Engineer: The target is a Retrotransposon Copia-like N-terminal domain-containing protein from Pentapetalae, possibly just one domain of it. The starting design is an 87-residue minibinder.

Target: MLTNTMASSAPVPTNLHSHASSVPLLNGTNFSEWRENVEFTLGVLDLDLALTSEKPPELNDKSTKEDKELHKLWEKSNRLSLMFMRMTISANIKSSLLQRN

Starting binder: MSLKELLKKYSKPQLIFILEERIKEEREEEGGGEEDEERLELAASLAAQAVLMYEEAADDDEDDEEAEEELEEAVDYAINVARQPRN

The two are predicted to dock like this:
Amino acid sequence: MLTNTMASSAPVPTNLHSHASSVPLLNGTNFSEWRENVEFTLGVLDLDLALTSEKPPELNDKSTKEDKELHKLWEKSNRLSLMFMRMTISANIKSSLLQRN
Amino acid sequence: MSLKELLKKYSKPQLIFILEERIKEEREEEGGGEEDEERLELAASLAAQAVLMYEEAADDDEDDEEAEEELEEAVDYAINVARQPRN
Repeated sequence: MLTNTMASSAPVPTNLHSHASSVPLLNGTNFSEWRENVEFTLGVLDLDLALTSEKPPELNDKSTKEDKELHKLWEKSNRLSLMFMRMTISANIKSSLLQRN
Repeated sequence: MSLKELLKKYSKPQLIFILEERIKEEREEEGGGEEDEERLELAASLAAQAVLMYEEAADDDEDDEEAEEELEEAVDYAINVARQPRN
């Protein structure tokens, strides 16, 4: 009996692409809505460290294990949040910028 | 604080939020209204797009300087959009 196949299904992947589809595209009229959705989504994914804290100091010989872990987490947040935001930009804004001159 | 200094201290995502606050402060000093809100949304969107489309050259210092100048110009444009009473 295969009635438990739903229980054996993997959870919905938590990749950035699937989450980006739930955020309205930034289009020049909706920055506030876009920002709220981006902040919420990245917070749920635990990727908002780079949005809320300054870049940690460069690592050196005196860096602790905790310093190294913080730097790693911050860099991950920075890279993935930037990727997420780029996926949520409307091509229409890009065309508008090219026409401003 | 200059855009170059901001890029060293903050992530690009956080810089977008910092620029939004700067844009709001610029507009509040000149007075506000419903039409100002639409211009603030546009200005913040333009600044965000500029920051997000900014690509650092790998390790080439000369490419970094040109890219930073292009970003600075785009950010200045976005701030100027927020200052204009109407277009």

What is the site like?

Analyst: It spans helices and loops. The target's Phe31, Leu51, Leu82, Met85, Ile89, Ile93 and Leu97 offer hydrophobic surface, accompanied by its charged Arg35, Glu54, Arg86 and Lys94 and a loop around its Gly28. The binder meets it mainly through helices 2 and 3. All structures and binding outcomes here are computed, not measured.

Engineer: Each trial mutates the baseline, the best binder so far. What happens with K12I, F17Y and E20L in helix 2, plus A48N in helix 3?

Analyst: Predicted affinity is much lower. No reliable complex emerges, so the new contacts are unknown. In the baseline, Phe17 lies against target Leu51 and Met85, Glu20 pairs with target Arg35, and Ala48 sits near target Phe31. Adding polar groups beside hydrophobic surface may be costly, but no single mutation can be blamed.

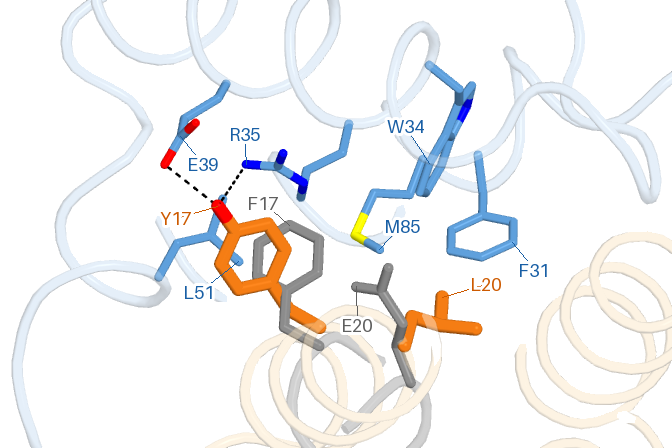
F17Y and E20L near target Phe31, Arg35, Leu51 and Met85, with old side chains gray, new ones orange and target residues blue. Dashes in these pictures mark polar contacts in a single prediction; the description keeps to bonds found in a majority of the models.

Engineer: What about K9L in helix 1 and E21K in helix 2?

Analyst: The pair is predicted to be neutral, and the baseline stays. Leu9 gives up the salt bridge to target Glu54 but keeps the backbone hydrogen bond to target Lys55. Glu21 only grazes target Arg35, and Lys21 has no lasting contact. The lost bridge seems dispensable here.

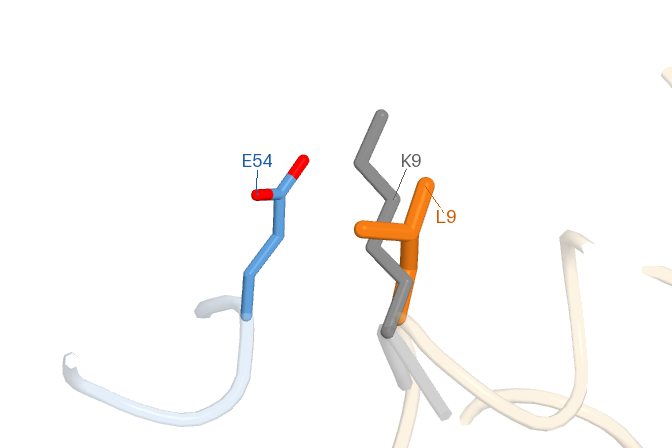
K9L beside target Glu54.

Engineer: And E20K with E41D, in helices 2 and 3?

Analyst: They are expected to reduce affinity sharply. Lys20 trades the salt bridge to target Arg35 for a hydrogen bond to target Ser32. Glu41 hydrogen-bonds to the target's Phe31 backbone and Ser32, whereas Asp41 loses those bonds and the binder settles differently. Aspartate keeps the charge but may lack the reach.

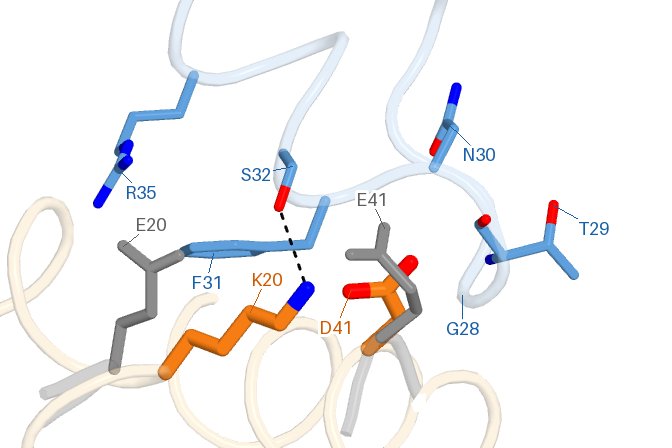
E41D and E20K around target Phe31, Ser32 and Arg35.

Engineer: How does E41R fare alongside A74F in helix 4?

Analyst: That is predicted to be strongly deleterious, and the complex cannot be modelled with confidence. Arginine cannot accept backbone hydrogen bonds as Glu41 does, which is a plausible cause. However, phenylalanine also adds bulk where Ala74 just brushes target Arg100.

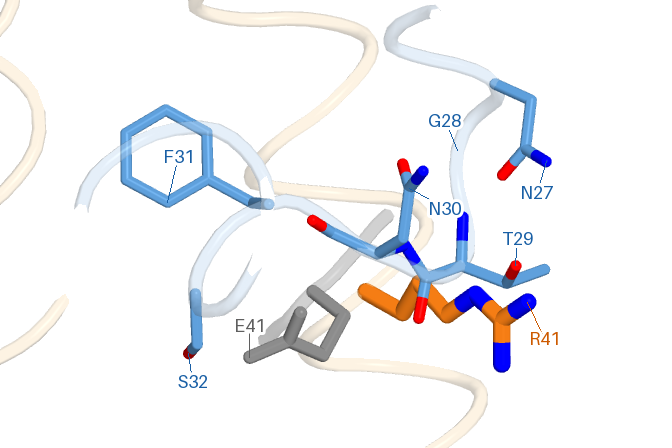
E41R, with the variant overlaid on the baseline pose, near target Thr29, Phe31 and Ser32.

Engineer: What do P13Y in helix 2 and L42Q in helix 3 do?

Analyst: Predicted affinity is lower. Pro13 nestles among target Leu51, Ser81, Leu82 and Met85. Tyr13 leaves target Ser81 and Leu82 and hydrogen-bonds to target Glu39, while binder Phe17 loses target Glu39, Leu51 and Met85. The larger ring may displace its neighbour. Gln42 keeps only the backbone bond to target Gly28.

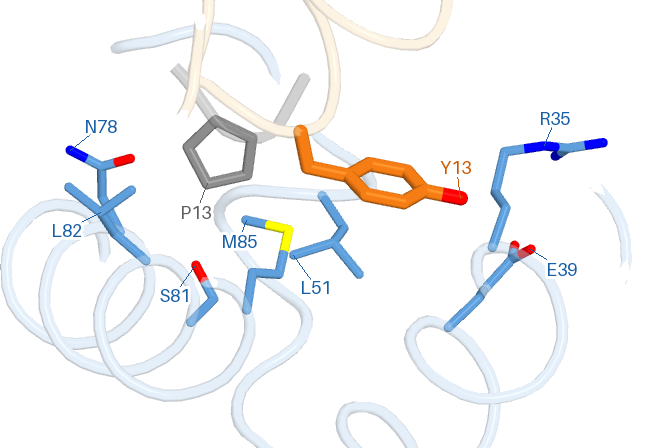
P13Y among target Glu39, Leu51, Leu82 and Met85.

Engineer: Take E20W, E41A, L52M and Y77F, spread over helices 2 to 4.

Analyst: They are predicted to impair binding severely. The binder repositions, without Glu20's salt bridge or Glu41's hydrogen bonds. Leu52 rests against target Met85, Arg86 and Ile89, whereas Met52 meets target Leu82 and Arg86. Phe77 loses target Arg100. Too much changes to assign a cause.

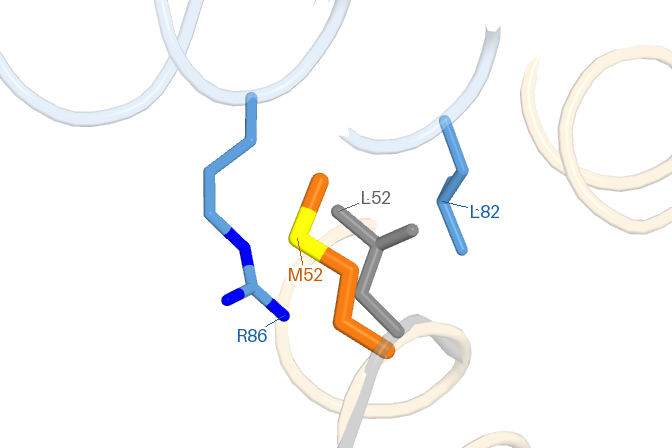
L52M beside target Leu82 and Arg86, with the old binder overlaid on the new pose.

Engineer: And E20D in helix 2 with E73D in helix 4?

Analyst: Predicted affinity is about the same, so neither is kept. Asp20 preserves the contact with target Phe31 and the salt bridge to target Arg35, which binder Glu21 now also engages. Position 73 has little contact to lose. Shortening these acids appears tolerable.

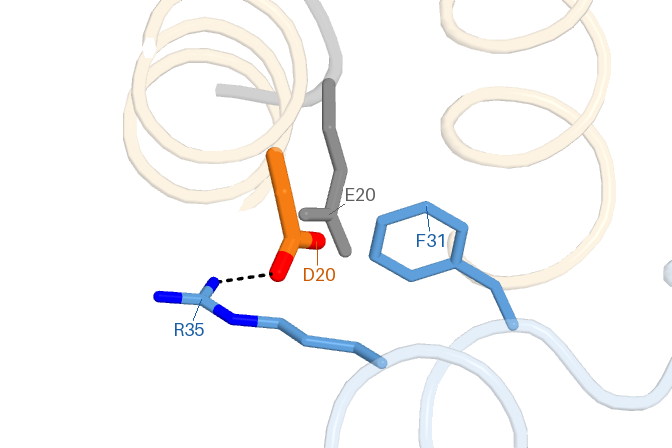
E20D beside target Phe31 and Arg35.

Engineer: What comes of I16L in helix 2 and L52E in helix 3?

Analyst: A large loss of affinity is expected, with no trustworthy bound arrangement. Glu52 would bring a charge to where leucine covers target Met85 and Ile89, and nearby target Arg86 may not compensate. Leu16 could also disturb the fit that Ile16 has against target Phe31.

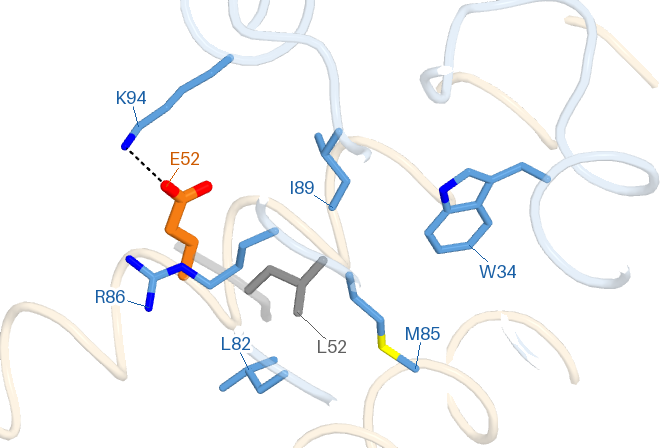
L52E near target Met85, Arg86 and Ile89.

Engineer: Consider K12E, I16L and E20I in helix 2, with A48F in helix 3.

Analyst: Predicted affinity is far lower. Glu12 hydrogen-bonds to target Asn78, Leu16 moves from target Phe31 to Met85, Ile20 reaches target Trp34, and Phe48 meets target Met85 and Ile89. But the binder shifts, and its Glu41 loses target Thr29 and Phe31. The new hydrophobic contacts seem to come at the expense of the original fit.

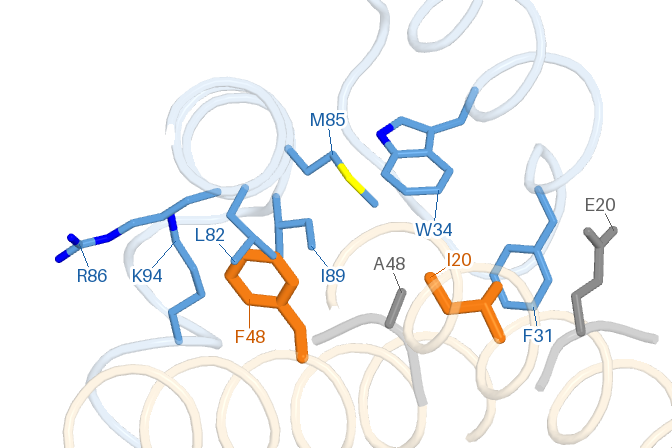
A48F and E20I near target Phe31, Trp34, Met85 and Ile89.

Engineer: What about Y10Q in the first loop, with I16V, S45E and A74Q in helices 2, 3 and 4?

Analyst: The set is predicted to be deleterious. Gln10 largely loses Tyr10's contact with target Glu54. Val16 adds target Trp34 and Met85, Glu45 hydrogen-bonds to the target's Gly28 backbone where serine rested against it, and Gln74 stays clear. These mixed changes do not clearly explain the decline, and the starting design remains the baseline.

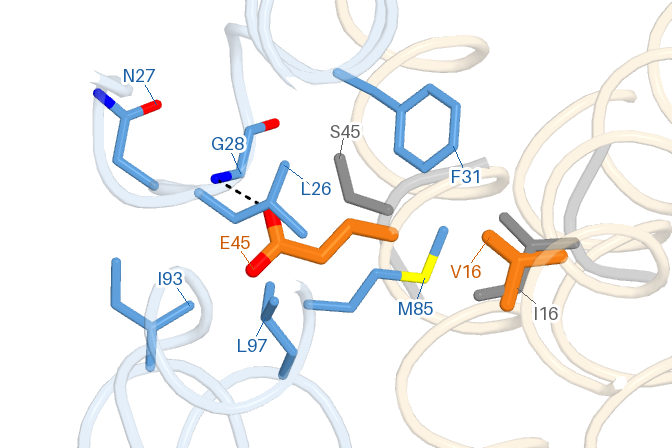
S45E and I16V near target Leu26, Gly28, Phe31 and Met85.

Engineer: And Q14L in helix 2 with Q49A in helix 3?

Analyst: They are expected to enhance affinity, and become the new baseline. Leu14 touches target Leu51 as glutamine does, and is plausibly a better match for that nonpolar partner. Ala49 keeps target Ile93 but gives up target Lys94 and Leu97. Meanwhile, binder Leu46 gains target Ile93 and binder Ala48 gains target Trp34. Neither mutation is isolated.

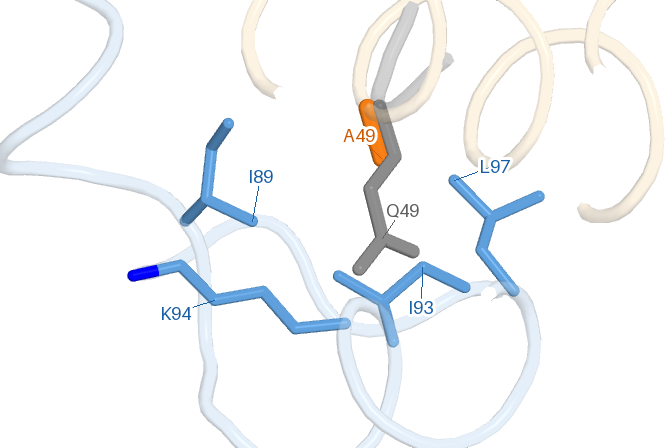
Q49A near target Ile93, Lys94 and Leu97.

Engineer: From there, what do L14E in helix 2 and M53Y in helix 3 do?

Analyst: They are predicted to impair binding. Glu14 only skims target Leu51, and its charge lies near target Glu54, probably a poor setting for an acid. Tyr53 keeps methionine's contacts with target Lys94 and Leu98 but loses target Leu97. Binder Lys9 also loses its backbone bond to target Lys55.

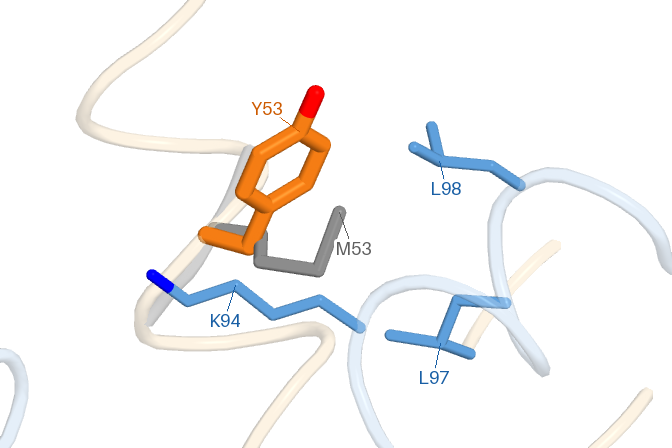
M53Y beside target Lys94, Leu97 and Leu98.

Engineer: How about D36N in a loop, A48V and L52I in helix 3, and Y77F in helix 4?

Analyst: Predicted affinity is much lower. Position 36 stays off the interface. Val48 adds target Leu26 and Ile89, but Ile52 loses target Met85, Phe77 moves from target Leu97 to Arg100, and binder Ile16 loses target Phe31. Side chains branched close to the backbone may fit this part of the helix poorly.

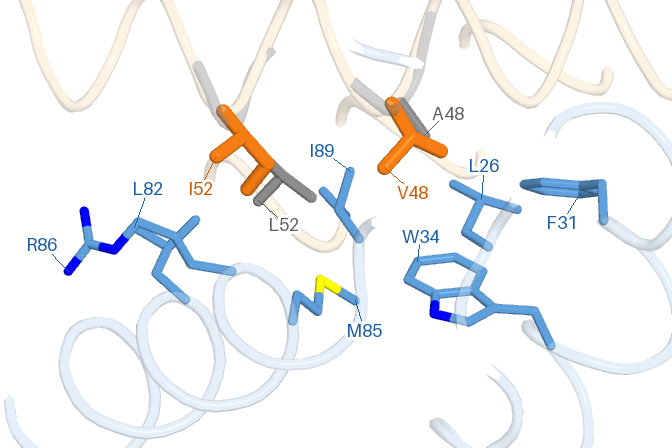
L52I and A48V near target Leu26, Phe31, Met85 and Ile89.

Engineer: What happens with E20A in helix 2 and A49Q in helix 3?

Analyst: This pair is predicted to be beneficial, and both go into the baseline. Ala20 still touches target Phe31 without the salt bridge to target Arg35, so that bridge is apparently unnecessary. The restored Gln49 again spans target Ile93, Lys94 and Leu97. The binder now differs from the start only by Q14L and E20A, so the net gain does not depend on Ala49.

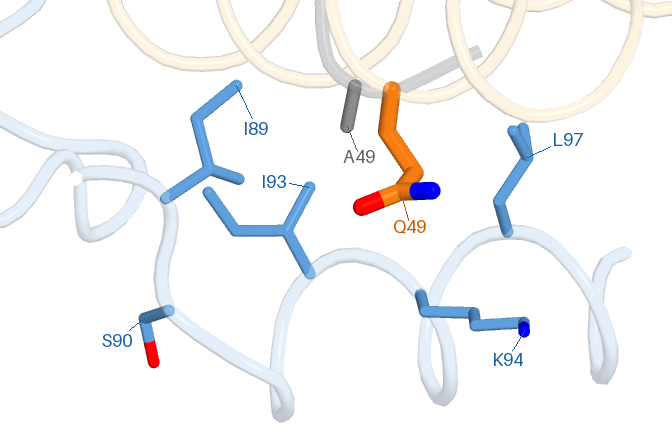
A49Q near target Ile93, Lys94 and Leu97.

Engineer: And L14I in helix 2, with E41W, L42A and L52I in helix 3?

Analyst: They are expected to reduce affinity greatly. Ile14 retains target Leu51, but Trp41 lies against target Gly28 and Phe31 without glutamate's hydrogen bonds. Ala42 loses the backbone bond to target Gly28, and Ile52 swaps target Ile89 for Leu82. Loosening the hold on the target's loop probably contributes.

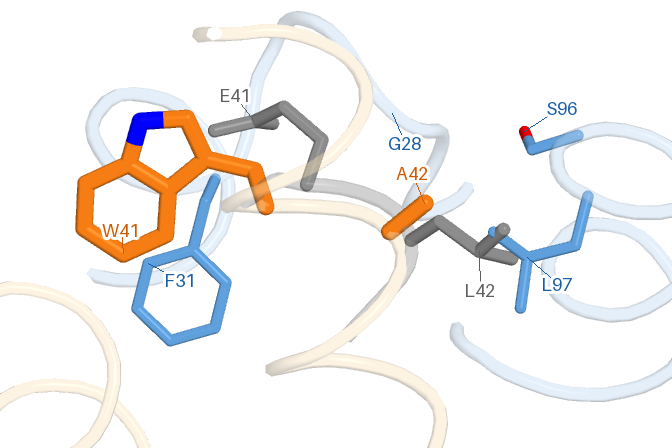
E41W and L42A near target Gly28 and Phe31, with the old binder overlaid on the new pose.

Engineer: What about L42Y, A44M and E55D in helix 3, plus E62P in the following loop?

Analyst: Predicted affinity is higher, and all are carried forward. Tyr42 keeps the backbone bond to target Gly28 and also leans against that residue. Met44 offers target Phe31 a larger nonpolar partner. Position 55 exchanges contact with target Leu82 for a salt bridge to target Arg86, and binder Glu56 gains one to target Lys94. Pro62 lies off the interface. Closer packing and charge pairing may both help.

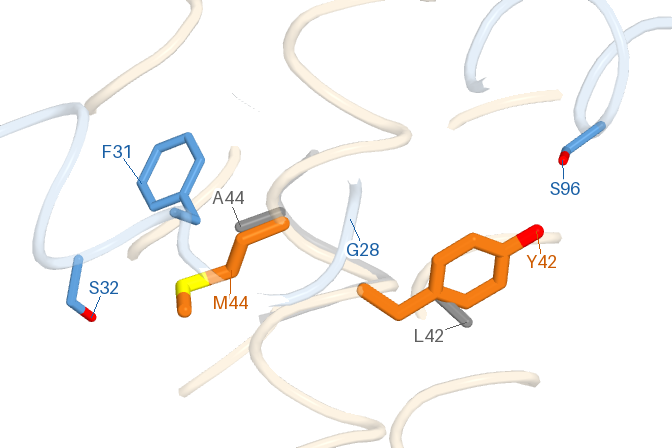
L42Y and A44M near target Gly28 and Phe31.

Engineer: How do K9R in helix 1 and D55K in helix 3 fare?

Analyst: They are predicted to be deleterious. Arg9 still touches target Glu54 but forms no salt bridge. Lys55 loses the bridge to target Arg86, and binder Glu56 loses its bridge to target Lys94. Since the earlier K9L trial is predicted to be neutral, the charge reversal is the likelier cause.

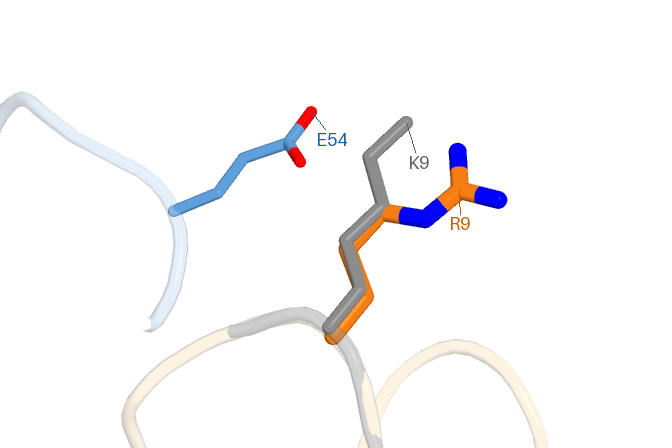
K9R beside target Glu54.

Engineer: Take F17Q in helix 2, S45D and Q49M in helix 3, and Y77R in helix 4.

Analyst: The combination is predicted to impair binding. Gln17 hydrogen-bonds to target Arg35 but gives up phenylalanine's packing with target Leu51 and Met85. Asp45 bonds to the backbone around target Gly28, Met49 exchanges target Lys94 for Leu26, and Arg77 leaves target Leu97 and Arg100. New hydrogen bonds apparently do not repay the lost aromatic contacts.

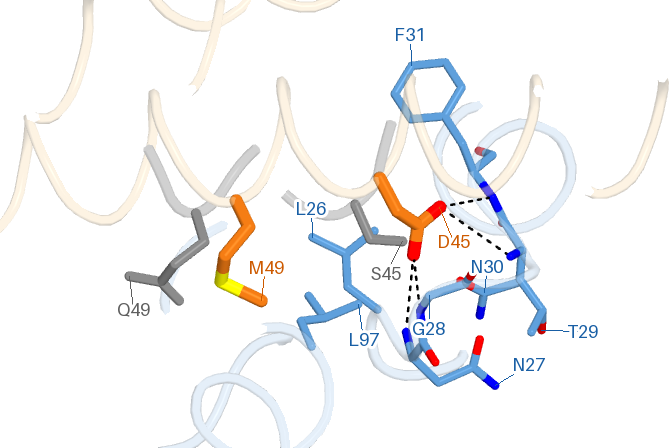
S45D and Q49M near target Leu26, Gly28, Phe31 and Leu97.

Engineer: And Q49Y, D55Q and E56W in helix 3, with A74Q in helix 4?

Analyst: Predicted affinity is lower, so the baseline stays. Tyr49 leaves target Lys94, reaches target Ile89 and hydrogen-bonds to the target's Leu26 backbone. Gln74 keeps target Leu97. Gln55 and Trp56 forfeit the acids' salt bridges to target Arg86 and Lys94. That loss may outweigh the gains, although binder Asp59 picks up target Arg86.

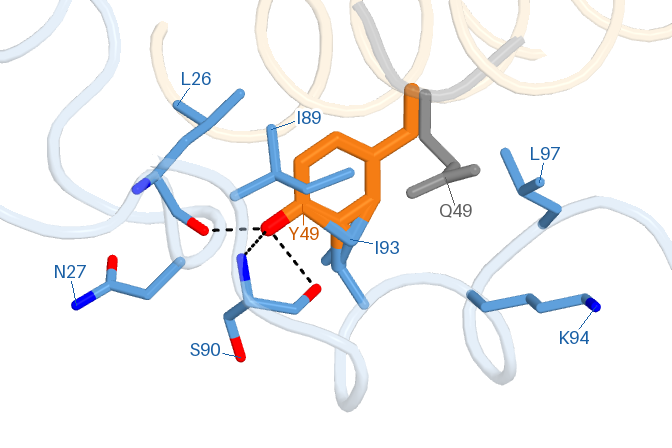
Q49Y among target Leu26, Ile89, Ile93 and Leu97.

Engineer: Which design is best overall?

Analyst: The one carrying Q14L, E20A, L42Y, A44M, E55D and E62P. Its predicted affinity is far higher than the start's, and its interface is modelled confidently.

Final binder: MSLKELLKKYSKPLLIFILAERIKEEREEEGGGEEDEERLEYAMSLAAQAVLMYDEAADDDPDDEEAEEELEEAVDYAINVARQPRN

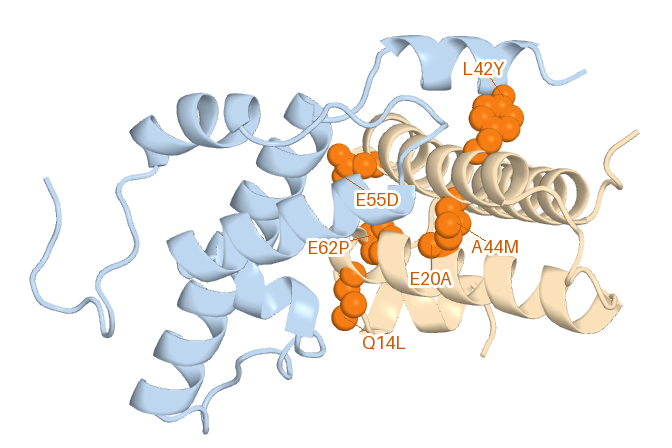
The whole final complex, with the target pale blue, the binder pale orange and side chains that differ from the start as orange spheres.

Engineer: So what does this target want from a binder?

Analyst: The predictions favor well-fitted hydrophobic side chains with a few precisely placed acids. Compact Pro13, Leu14 and aromatic Phe17 cover the patch around target Leu51. Ile16, small Ala20 and Met44 surround target Phe31. Leu52 meets target Arg86 and Ile89, while Gln49, Met53 and Tyr77 gather around target Leu97.

They also favor Glu41 for hydrogen bonds to the target's Phe31 backbone and Ser32, with Tyr42 and small Ser45 against target Gly28. Acids at binder positions 55 and 56 complement target Arg86 and Lys94, whereas the salt bridges from positions 9 and 20 look optional.

The predictions argue against replacing Glu41 or Leu52, even conservatively, since every trial that does so is expected to reduce affinity greatly. They also discourage bulk at binder positions 13 and 48, polar substitutions at 17, acids at 14 and 45, and a positive charge at 55. These are inferences from combined mutations, but they repeatedly suggest that extra contacts are not worth disturbing the existing fit.